Engineer: How does a small helical binder cover a surface that mixes exposed hydrophobic side chains with clustered charges? The target is glutathione transferase from Papaver somniferum.

Target sequence: MAPLKLHGVPFSTCTARVRACLEEKNVEYEICPVDHGTGAHKRPDFISKNPFGQIPVLEDGDITLFESRAINNYIAHKYKDQGTDLLQHGNLDDFAKLLVGCEVESQQFNPTMGPIFFNIFIAPLRGWAPDQKTIDENVVKVGTVLDVYEKRLSSSKFIGT

Starting minibinder: MKKFTKEQKKNIKKFKILMKLYLKFLYLQMVKNVKSEKERKRIEKRLDKIDKEYVKAIEEIIN

Folding the sequences together gives this model.
């Protein structure tokens, strides 16, 4: 049986989101790098997998999925009998807290990381000048989000220098 | 090959820290309520592996 194919950029947050899930489920997979800097994600062969031309894409035999959080839900269900329980269906309170955590990542954390990633990596690879103001502002926002969670995680406060 | 400026490399160092914290955040949302030393150590080992792979990938594009 062929391993799952994860198309993405190895250093991107959205690819990391799917990788973390696959690792916790002990699922074999192959990273298929997408040359985002040269526009590989906009070519017809990639568009046929995701019409929005965005990474990551998961191929599992005949099924092709996109949207990293949908991919993770699929993985959690397909591999429910191995690895860490990522569904929490046996306890409504745990399931509700899982849903809150997913929404916090999606609505509070991820929006601050995207502009930073774009300006640090994508803009220079395309020959564009990074927007330093956007980087600095979102680093501060990440620090605010992490302060809320550092009280639960024993991590030091992150503030850009 | 494309070069990153000294200022851009400073920002990349900040991003490596942010990415490591992001990975820790993801794991704690996914695995919920880490309560044992054994489980905490397992998560730390997994995070270290993924972090090292991300650092390597970043270094390849800036060098």
């Amino acid at each position: 049986m062929a391993p799952l194919k994860l198309h993405g950029v190895p250093f991107s947050t959205c690819t990391a989101r799917v990788r973390a899930c696959l690792e916790e489920k002990n699922v074999e997979y192959e990273i298929c790098p997408v040359d985002h800097g040269t526009g590989a994600h906009k070519r017809p062969d990639f568009i046929s997998k995701n019409p929005f031309g965005q990474i990551p894409v998961l191929e599992d035999g005949d099924i092709t999925l996109f949207e990293s959080r949908a991919i993770n839900n699929y993985i959690a269900h397909k591999y429910k009998d191995q690895g860490t329980d990522l569904l929490q269906h046996g306890n409504l309170d745990d399931f509700a807290k899982l849903l809150v955590g997913c929404e916090v990542e999606s609505q509070q954390f991820n929006p601050t990381m995207g502009p930073i990633f774009f300006n640090i990596f994508i803009a220079p690879l395309r020959g564009w000048a990074p927007d330093q103001k956007t980087i600095d502002e979102n680093v501060v926002k990440v620090g605010t989000v992490l302060d809320v969670y550092e009280k639960r995680l024993s991590s030091s406060k992150f503030i850009g220098t | 090959m494309k070069k990153f400026t000294k200022e851009q490399k400073k920002n990349i160092k900040k991003f490596k820290i942010l990415m490591k914290l992001y990975l820790k955040f993801l794991y704690l949302q996914m695995v919920k309520n880490v309560k044992s030393e054994k489980e905490r150590k397992r998560i730390e080992k997994r995070l270290d592996k993924i972090d090292k792979e991300y650092v390597k990938a970043i270094e390849e594009i800036i060098n």

Analyst: It has to bury the oily patches while leaving the charges a partner or access to water. Every structure and binding effect discussed here is computed, not measured.

Engineer: The first step changes the binder to leucine in place of Asn11 and tyrosine in place of Leu26. Asn11 touches target Ile120 and Ile135 and hydrogen-bonds to Gln132; Leu26 rests against target Arg17. What happens?

Analyst: The design is predicted to bind far worse, with no reliable placement on the target. A lost hydrogen bond or crowding by tyrosine could be responsible. The start remains the current lead.

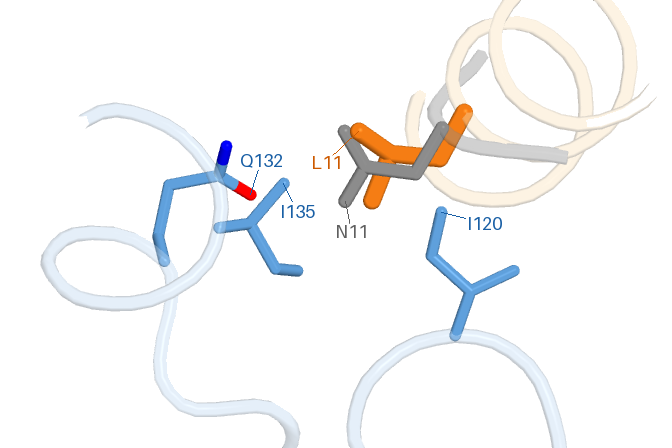
Leucine in place of Asn11, with the old side chain gray, the new one orange, and target Ile120, Gln132 and Ile135 blue. In every panel, a dashed line is a polar contact in that particular model; the text goes by what most predictions agree on, which may be fewer bonds.

Engineer: What about tyrosine in place of Met19, which touches target Thr13 from the first helix?

Analyst: It is predicted to bind better and becomes the current lead. Tyrosine keeps that contact, adds target Phe11 and Ala16, and hydrogen-bonds to the backbone of Pro10. Its ring and hydroxyl probably use surface that methionine leaves open.

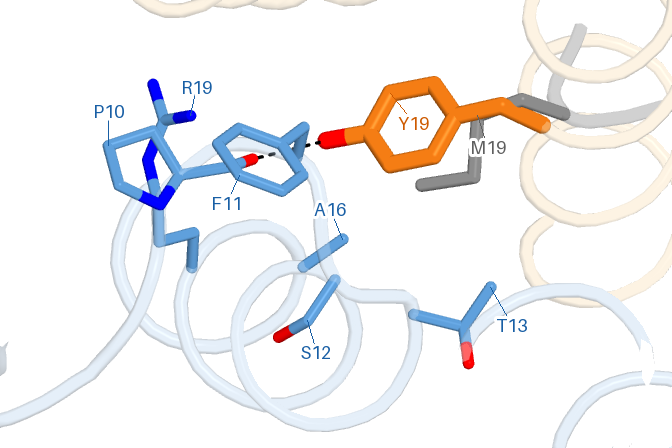
Tyrosine in place of Met19, with target Pro10, Phe11, Thr13 and Ala16.

Engineer: And isoleucine in place of Lys32, a loop residue salt-bridged to target Asp94?

Analyst: Far inferior by the score. Isoleucine meets target Leu98, Gly101 and Gly160, and the binder shifts, its Asn11 losing target Ile120 and Gln132. Trading the charge pair for hydrophobic packing may pull the helix out of position.

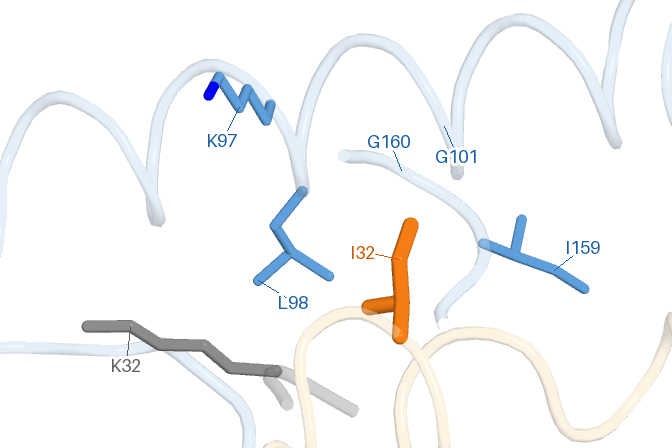
Isoleucine in place of Lys32, with the old binder laid onto the new pose beside target Leu98, Gly101 and Gly160.

Engineer: Next come valine in place of Lys3, which has no steady partner, and lysine in place of Leu28, which lies against target Tyr149, Leu153 and Ile159.

Analyst: That pair is predicted to bind far worse. Lys28 gains a salt bridge to target Glu150 but keeps only Leu153 of those neighbors. The bridge may not repay the lost packing, though neither change is isolated.

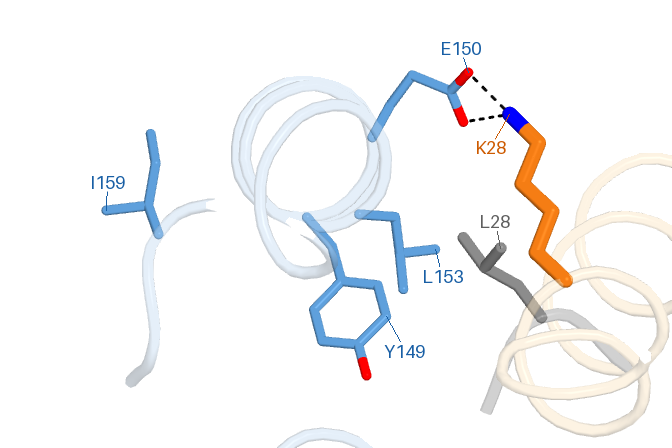
Lysine in place of Leu28, with target Tyr149, Glu150, Leu153 and Ile159.

Engineer: How about glycine in place of Leu21 and valine in place of Leu23? The former contacts target Leu146; the latter grazes target Ala16.

Analyst: By the score, this is far inferior, and no dependable binding arrangement emerges. Glycine removes a hydrophobic side chain, and both replacements favor helices less than leucine, so the first helix may suffer.

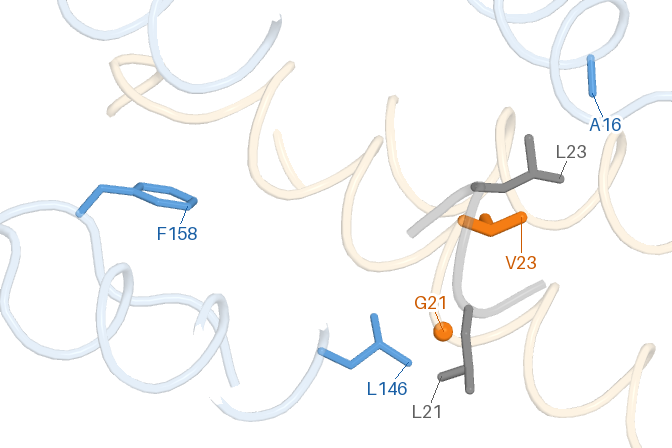
Glycine in place of Leu21 and valine in place of Leu23, with target Ala16, Leu146 and Phe158.

Engineer: Consider valine in place of Tyr22 and phenylalanine in place of Ala57. Tyr22 touches target Thr13, Glu105 and Phe109 and hydrogen-bonds to Arg17 and Glu105; Ala57 meets target Phe11.

Analyst: The variant is predicted to bind far worse, and its position is uncertain. Valine presumably cannot replace tyrosine's reach and polarity, while phenylalanine may crowd the second helix.

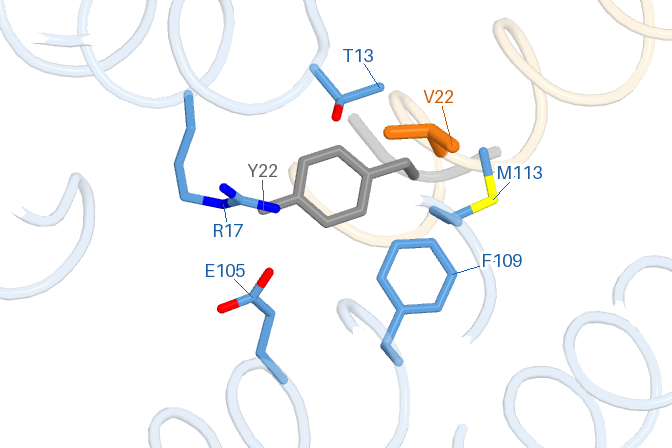
Valine in place of Tyr22, with target Thr13, Arg17, Glu105 and Phe109.

Engineer: What of valine in place of Gln29 and glutamate in place of Val31? Gln29 touches target Gly101 and hydrogen-bonds to Tyr149; Val31 brushes target Glu24 and Thr84.

Analyst: They are far inferior by the score. Val29 contacts target Gly101 and Cys102 without that hydrogen bond. Glu31 bonds to target Thr84 but sits near the negative Glu24, so repulsion may add to the cost.

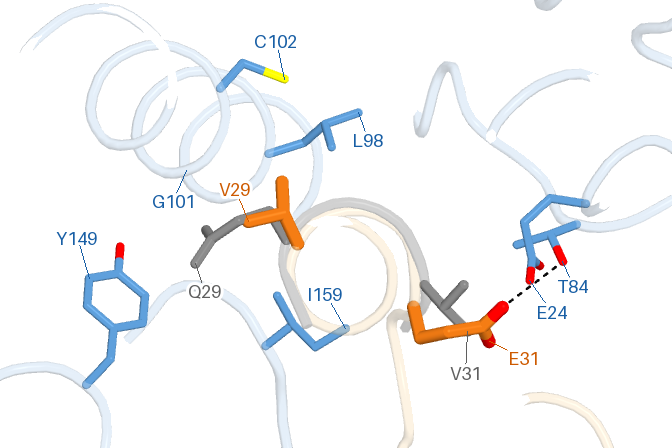
Valine in place of Gln29 and glutamate in place of Val31, with target Glu24, Thr84, Gly101 and Tyr149.

Engineer: Now take glutamate in place of Lys3, still without a steady contact, and histidine in place of Lys49, which forms a salt bridge to target Glu23.

Analyst: This design is predicted to bind far worse. Glu3 finds no partner, and His49 only skims target Arg19 and Glu23. Losing the bridge to a shorter, mostly neutral side chain is a plausible contributor.

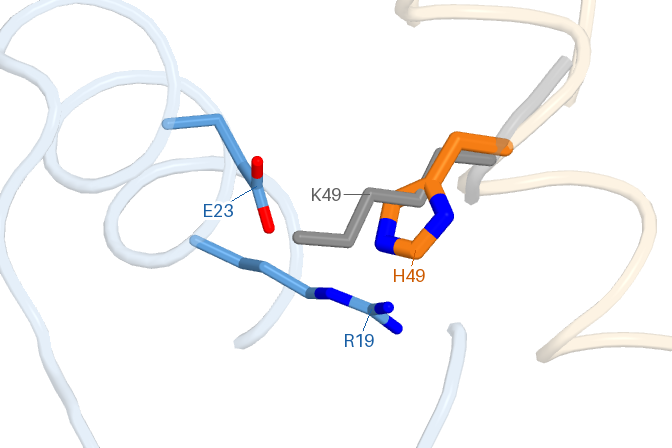
Histidine in place of Lys49, with target Arg19 and Glu23.

Engineer: And lysine in place of Arg42, on the second helix, where arginine pairs with target Glu24?

Analyst: Far inferior by the score, despite the conserved charge. Lysine holds no steady contact, and binder Tyr19 loses target Pro10 and Phe11. Arginine's longer reach and broad charged tip probably sustain the salt bridge.

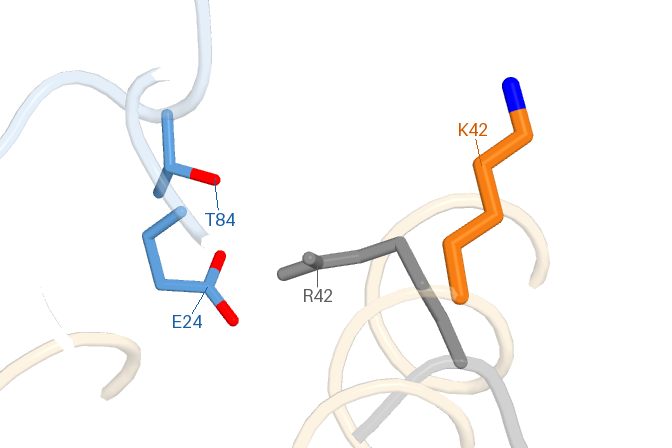
Lysine in place of Arg42, with target Glu24 and Thr84.

Engineer: Farther along that helix, what does leucine in place of Tyr54 do? The tyrosine leans on target Phe11.

Analyst: It is predicted to bind far worse, with no trustworthy placement. That leaves no new contacts to explain the result, though hydrophobicity alone seems insufficient here.

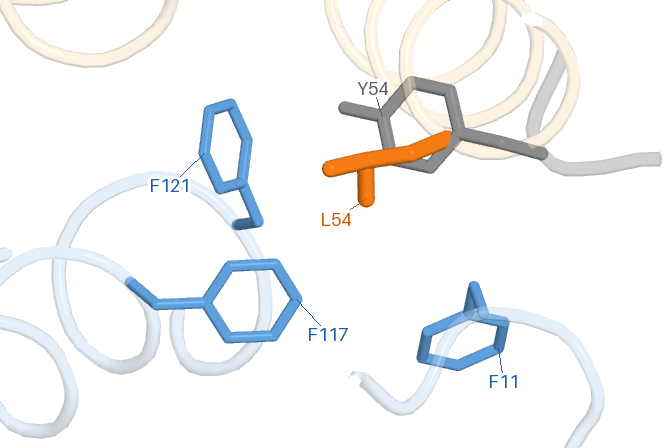
Leucine in place of Tyr54, with target Phe11, Phe117 and Phe121.

Engineer: The next step has leucine in place of Phe4 and tryptophan in place of Phe25. Phe4 covers target Pro124 and Leu125; Phe25 sits among target Val104, Glu105, Phe109 and Tyr149.

Analyst: The result is far inferior by the score, and the complex has no convincing geometry. Tryptophan may be too bulky, or leucine may cover too little; the effects cannot be separated.

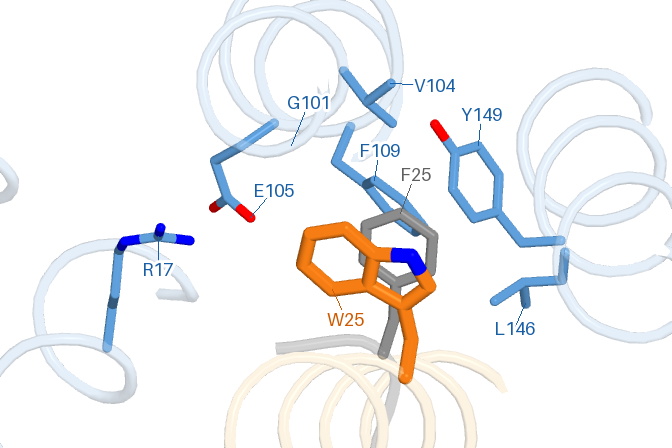
Tryptophan in place of Phe25, with target Val104, Glu105, Phe109 and Tyr149.

Engineer: What about phenylalanine in place of Tyr22 alone? That removes the hydroxyl from a residue hydrogen-bonded to target Arg17 and Glu105.

Analyst: It is predicted to bind far worse. The ring still meets target Thr13 and Phe109, but the hydrogen bonds disappear. This suggests that the charged groups beside the ring need a polar partner.

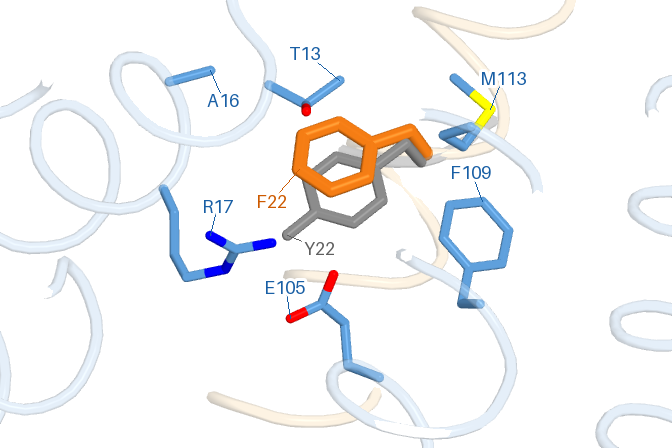
Phenylalanine in place of Tyr22, with target Thr13, Arg17, Glu105 and Phe109.

Engineer: And histidine in place of Phe25 with proline in place of Leu28? Both old residues touch target Tyr149, in a patch that includes Phe109 and Leu153.

Analyst: By the score, far inferior, with no settled position for the binder. Proline probably disrupts the helix, and histidine may be too polar for this patch.

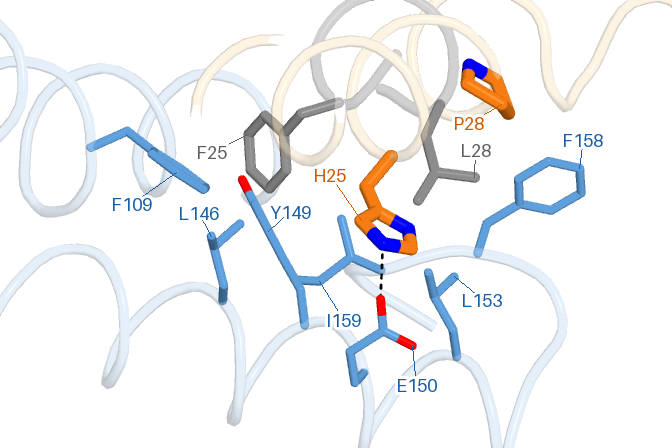
Histidine in place of Phe25 and proline in place of Leu28, with target Phe109, Tyr149 and Leu153.

Engineer: Next are lysine in place of Arg46 and aspartate in place of Tyr54. Arg46 pairs with target Glu23 and Glu24 and hydrogen-bonds to Asn26; Tyr54 contacts target Phe11.

Analyst: This is superior by the score, and both changes join Tyr19 in the current lead. Lys46 retains target Glu23. Asp54 touches target Pro10 and Phe11, hydrogen-bonds to the latter's backbone, and forms a salt bridge with Arg19. Those polar contacts, unavailable to leucine, may explain the gain, although Lys46 could contribute.

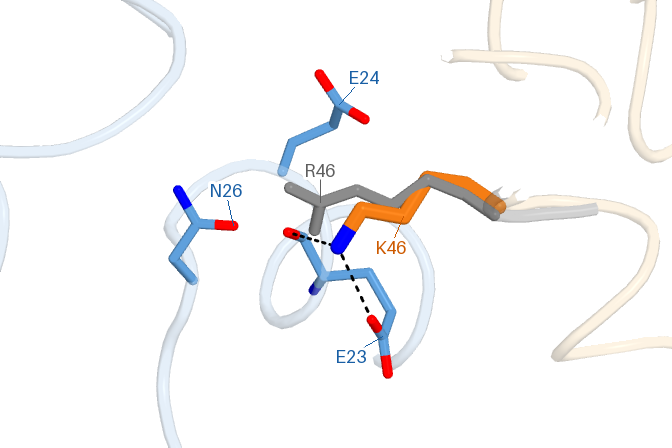
Lysine in place of Arg46, with target Glu23, Glu24 and Asn26.

Engineer: How about phenylalanine in place of Ile50 and alanine in place of Glu53? Ile50 lies across target Arg19, Ala20 and Glu23; Glu53 pairs with that arginine.

Analyst: The combination is predicted to bind worse. Phe50 keeps the same neighbors, but Ala53 hardly reaches target Arg19, and binder Asp54 loses its hydrogen bond. The larger ring apparently fails to offset these polar losses.

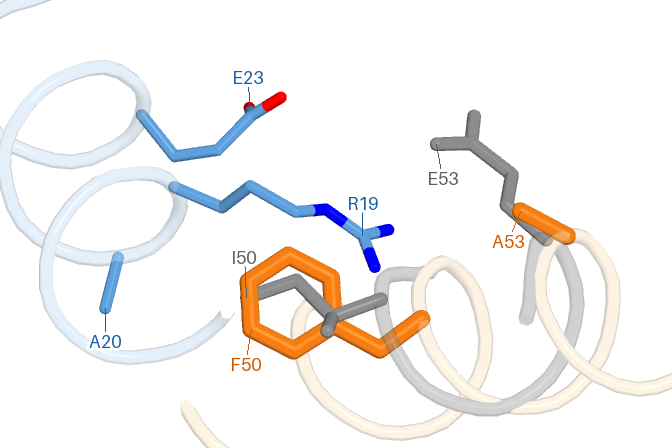
Phenylalanine in place of Ile50 and alanine in place of Glu53, with target Arg19, Ala20 and Glu23.

Engineer: Then tyrosine in place of Phe25 and asparagine in place of Asp54? Phe25 still meets target Val104, Glu105, Phe109 and Tyr149, while Asp54 holds target Pro10, Phe11 and Arg19.

Analyst: They are far inferior by the score. Tyr25 gains a hydrogen bond to the backbone of target Gly101, but Asn54 keeps only its packing against target Phe11. The missing charge may matter, as may accommodating the new hydroxyl.

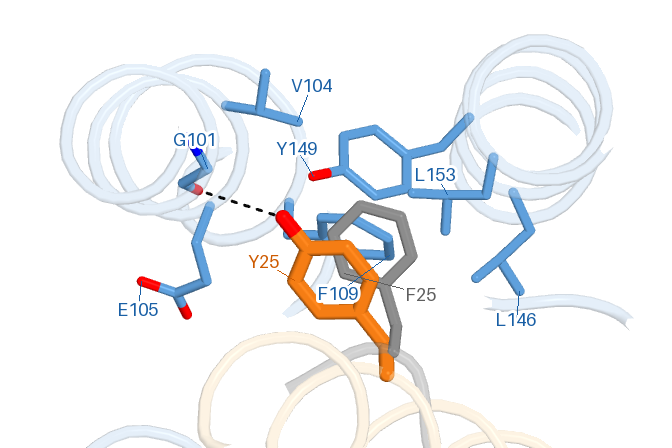
Tyrosine in place of Phe25, with target Gly101, Glu105, Phe109 and Tyr149.

Engineer: What follows from leucine in place of Phe15 and valine in place of Ile58? Phe15 contacts target Phe11, Met113, Ile116, Phe117, Ile120 and Phe121; Ile58 meets target Pro10, Phe11 and Phe121.

Analyst: The design is predicted to bind better and becomes the current lead. Leu15 keeps target Phe11, Phe117 and Ile120, and Val58 retains its neighbors. Binder Phe4 gains target Phe121, Pro124 and Leu125. Smaller side chains may let this end settle more comfortably, but neither earns the credit alone.

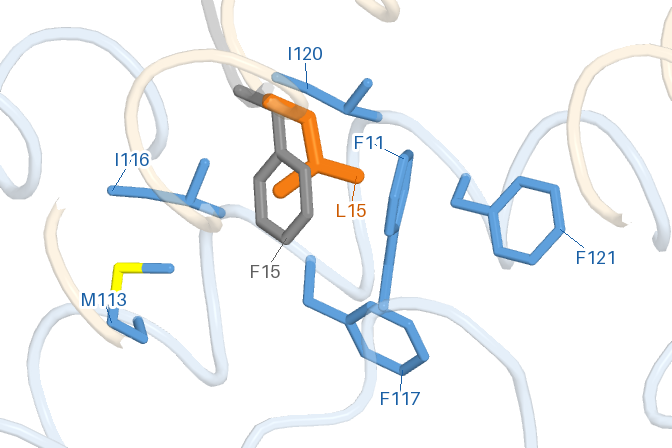
Leucine in place of Phe15, with target Phe11, Met113, Phe117, Ile120 and Phe121.

Engineer: And glutamine in place of Asn11 with isoleucine in place of Lys32? Asn11 now touches target Ile120, and Lys32 just brushes target Lys97.

Analyst: That is predicted to bind far worse, without a reliable arrangement. Isoleucine is suspect because it also fares poorly alone, though glutamine may contribute.

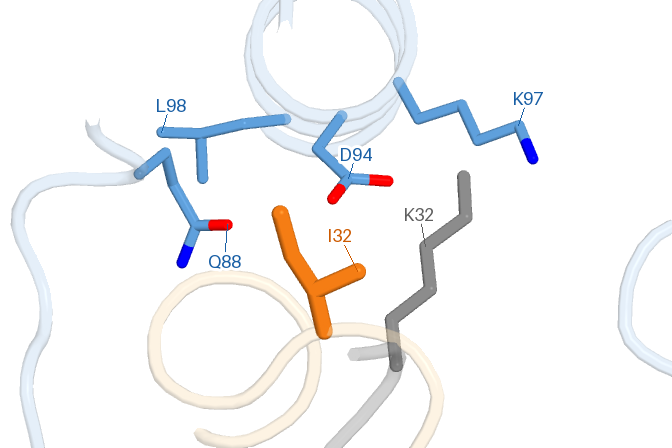
Isoleucine in place of Lys32, with target Asp94, Lys97 and Leu98.

Engineer: Which design is best overall?

Analyst: The current lead, carrying Leu15, Tyr19, Lys46, Asp54 and Val58. It is predicted to bind far better than the start, with a confidently modelled interface.

Final sequence: MKKFTKEQKKNIKKLKILYKLYLKFLYLQMVKNVKSEKERKRIEKKLDKIDKEDVKAVEEIIN

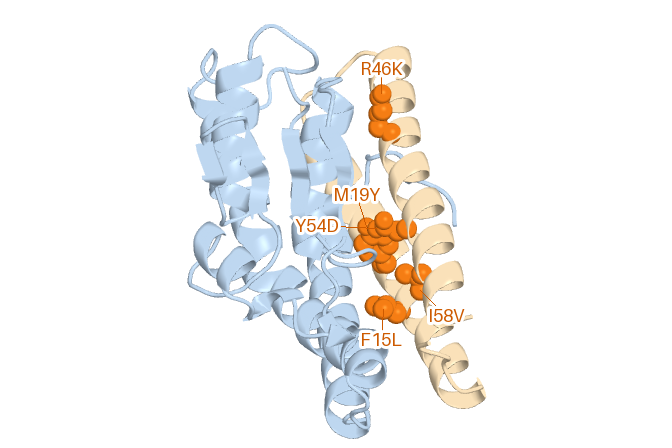
The whole final complex, with the target pale blue, the binder pale orange, and side chains that differ from the start as orange spheres.

Engineer: So what does this target want from a binder?

Analyst: On the binder's first helix, the predictions favor tyrosines at 19 and 22: one covers target Phe11 and Ala16, and the other hydrogen-bonds to target Glu105. Around them, they favor hydrophobic side chains at binder positions 4, 15, 25, 28 and 58, with modest size sufficient at 15 and 58.

On the second helix, they favor matched charges: binder Arg42 for target Glu24, binder Lys46 and Lys49 for target Glu23, and binder Glu53 and Asp54 for target Arg19. Much of this rests on paired changes. Single changes argue most clearly against phenylalanine at binder position 22, isoleucine at 32, lysine at 42 and leucine at 54. More tentatively, the predictions favor keeping glycine and proline out of the first helix, charge off position 28, and acidic side chains away from target Glu24.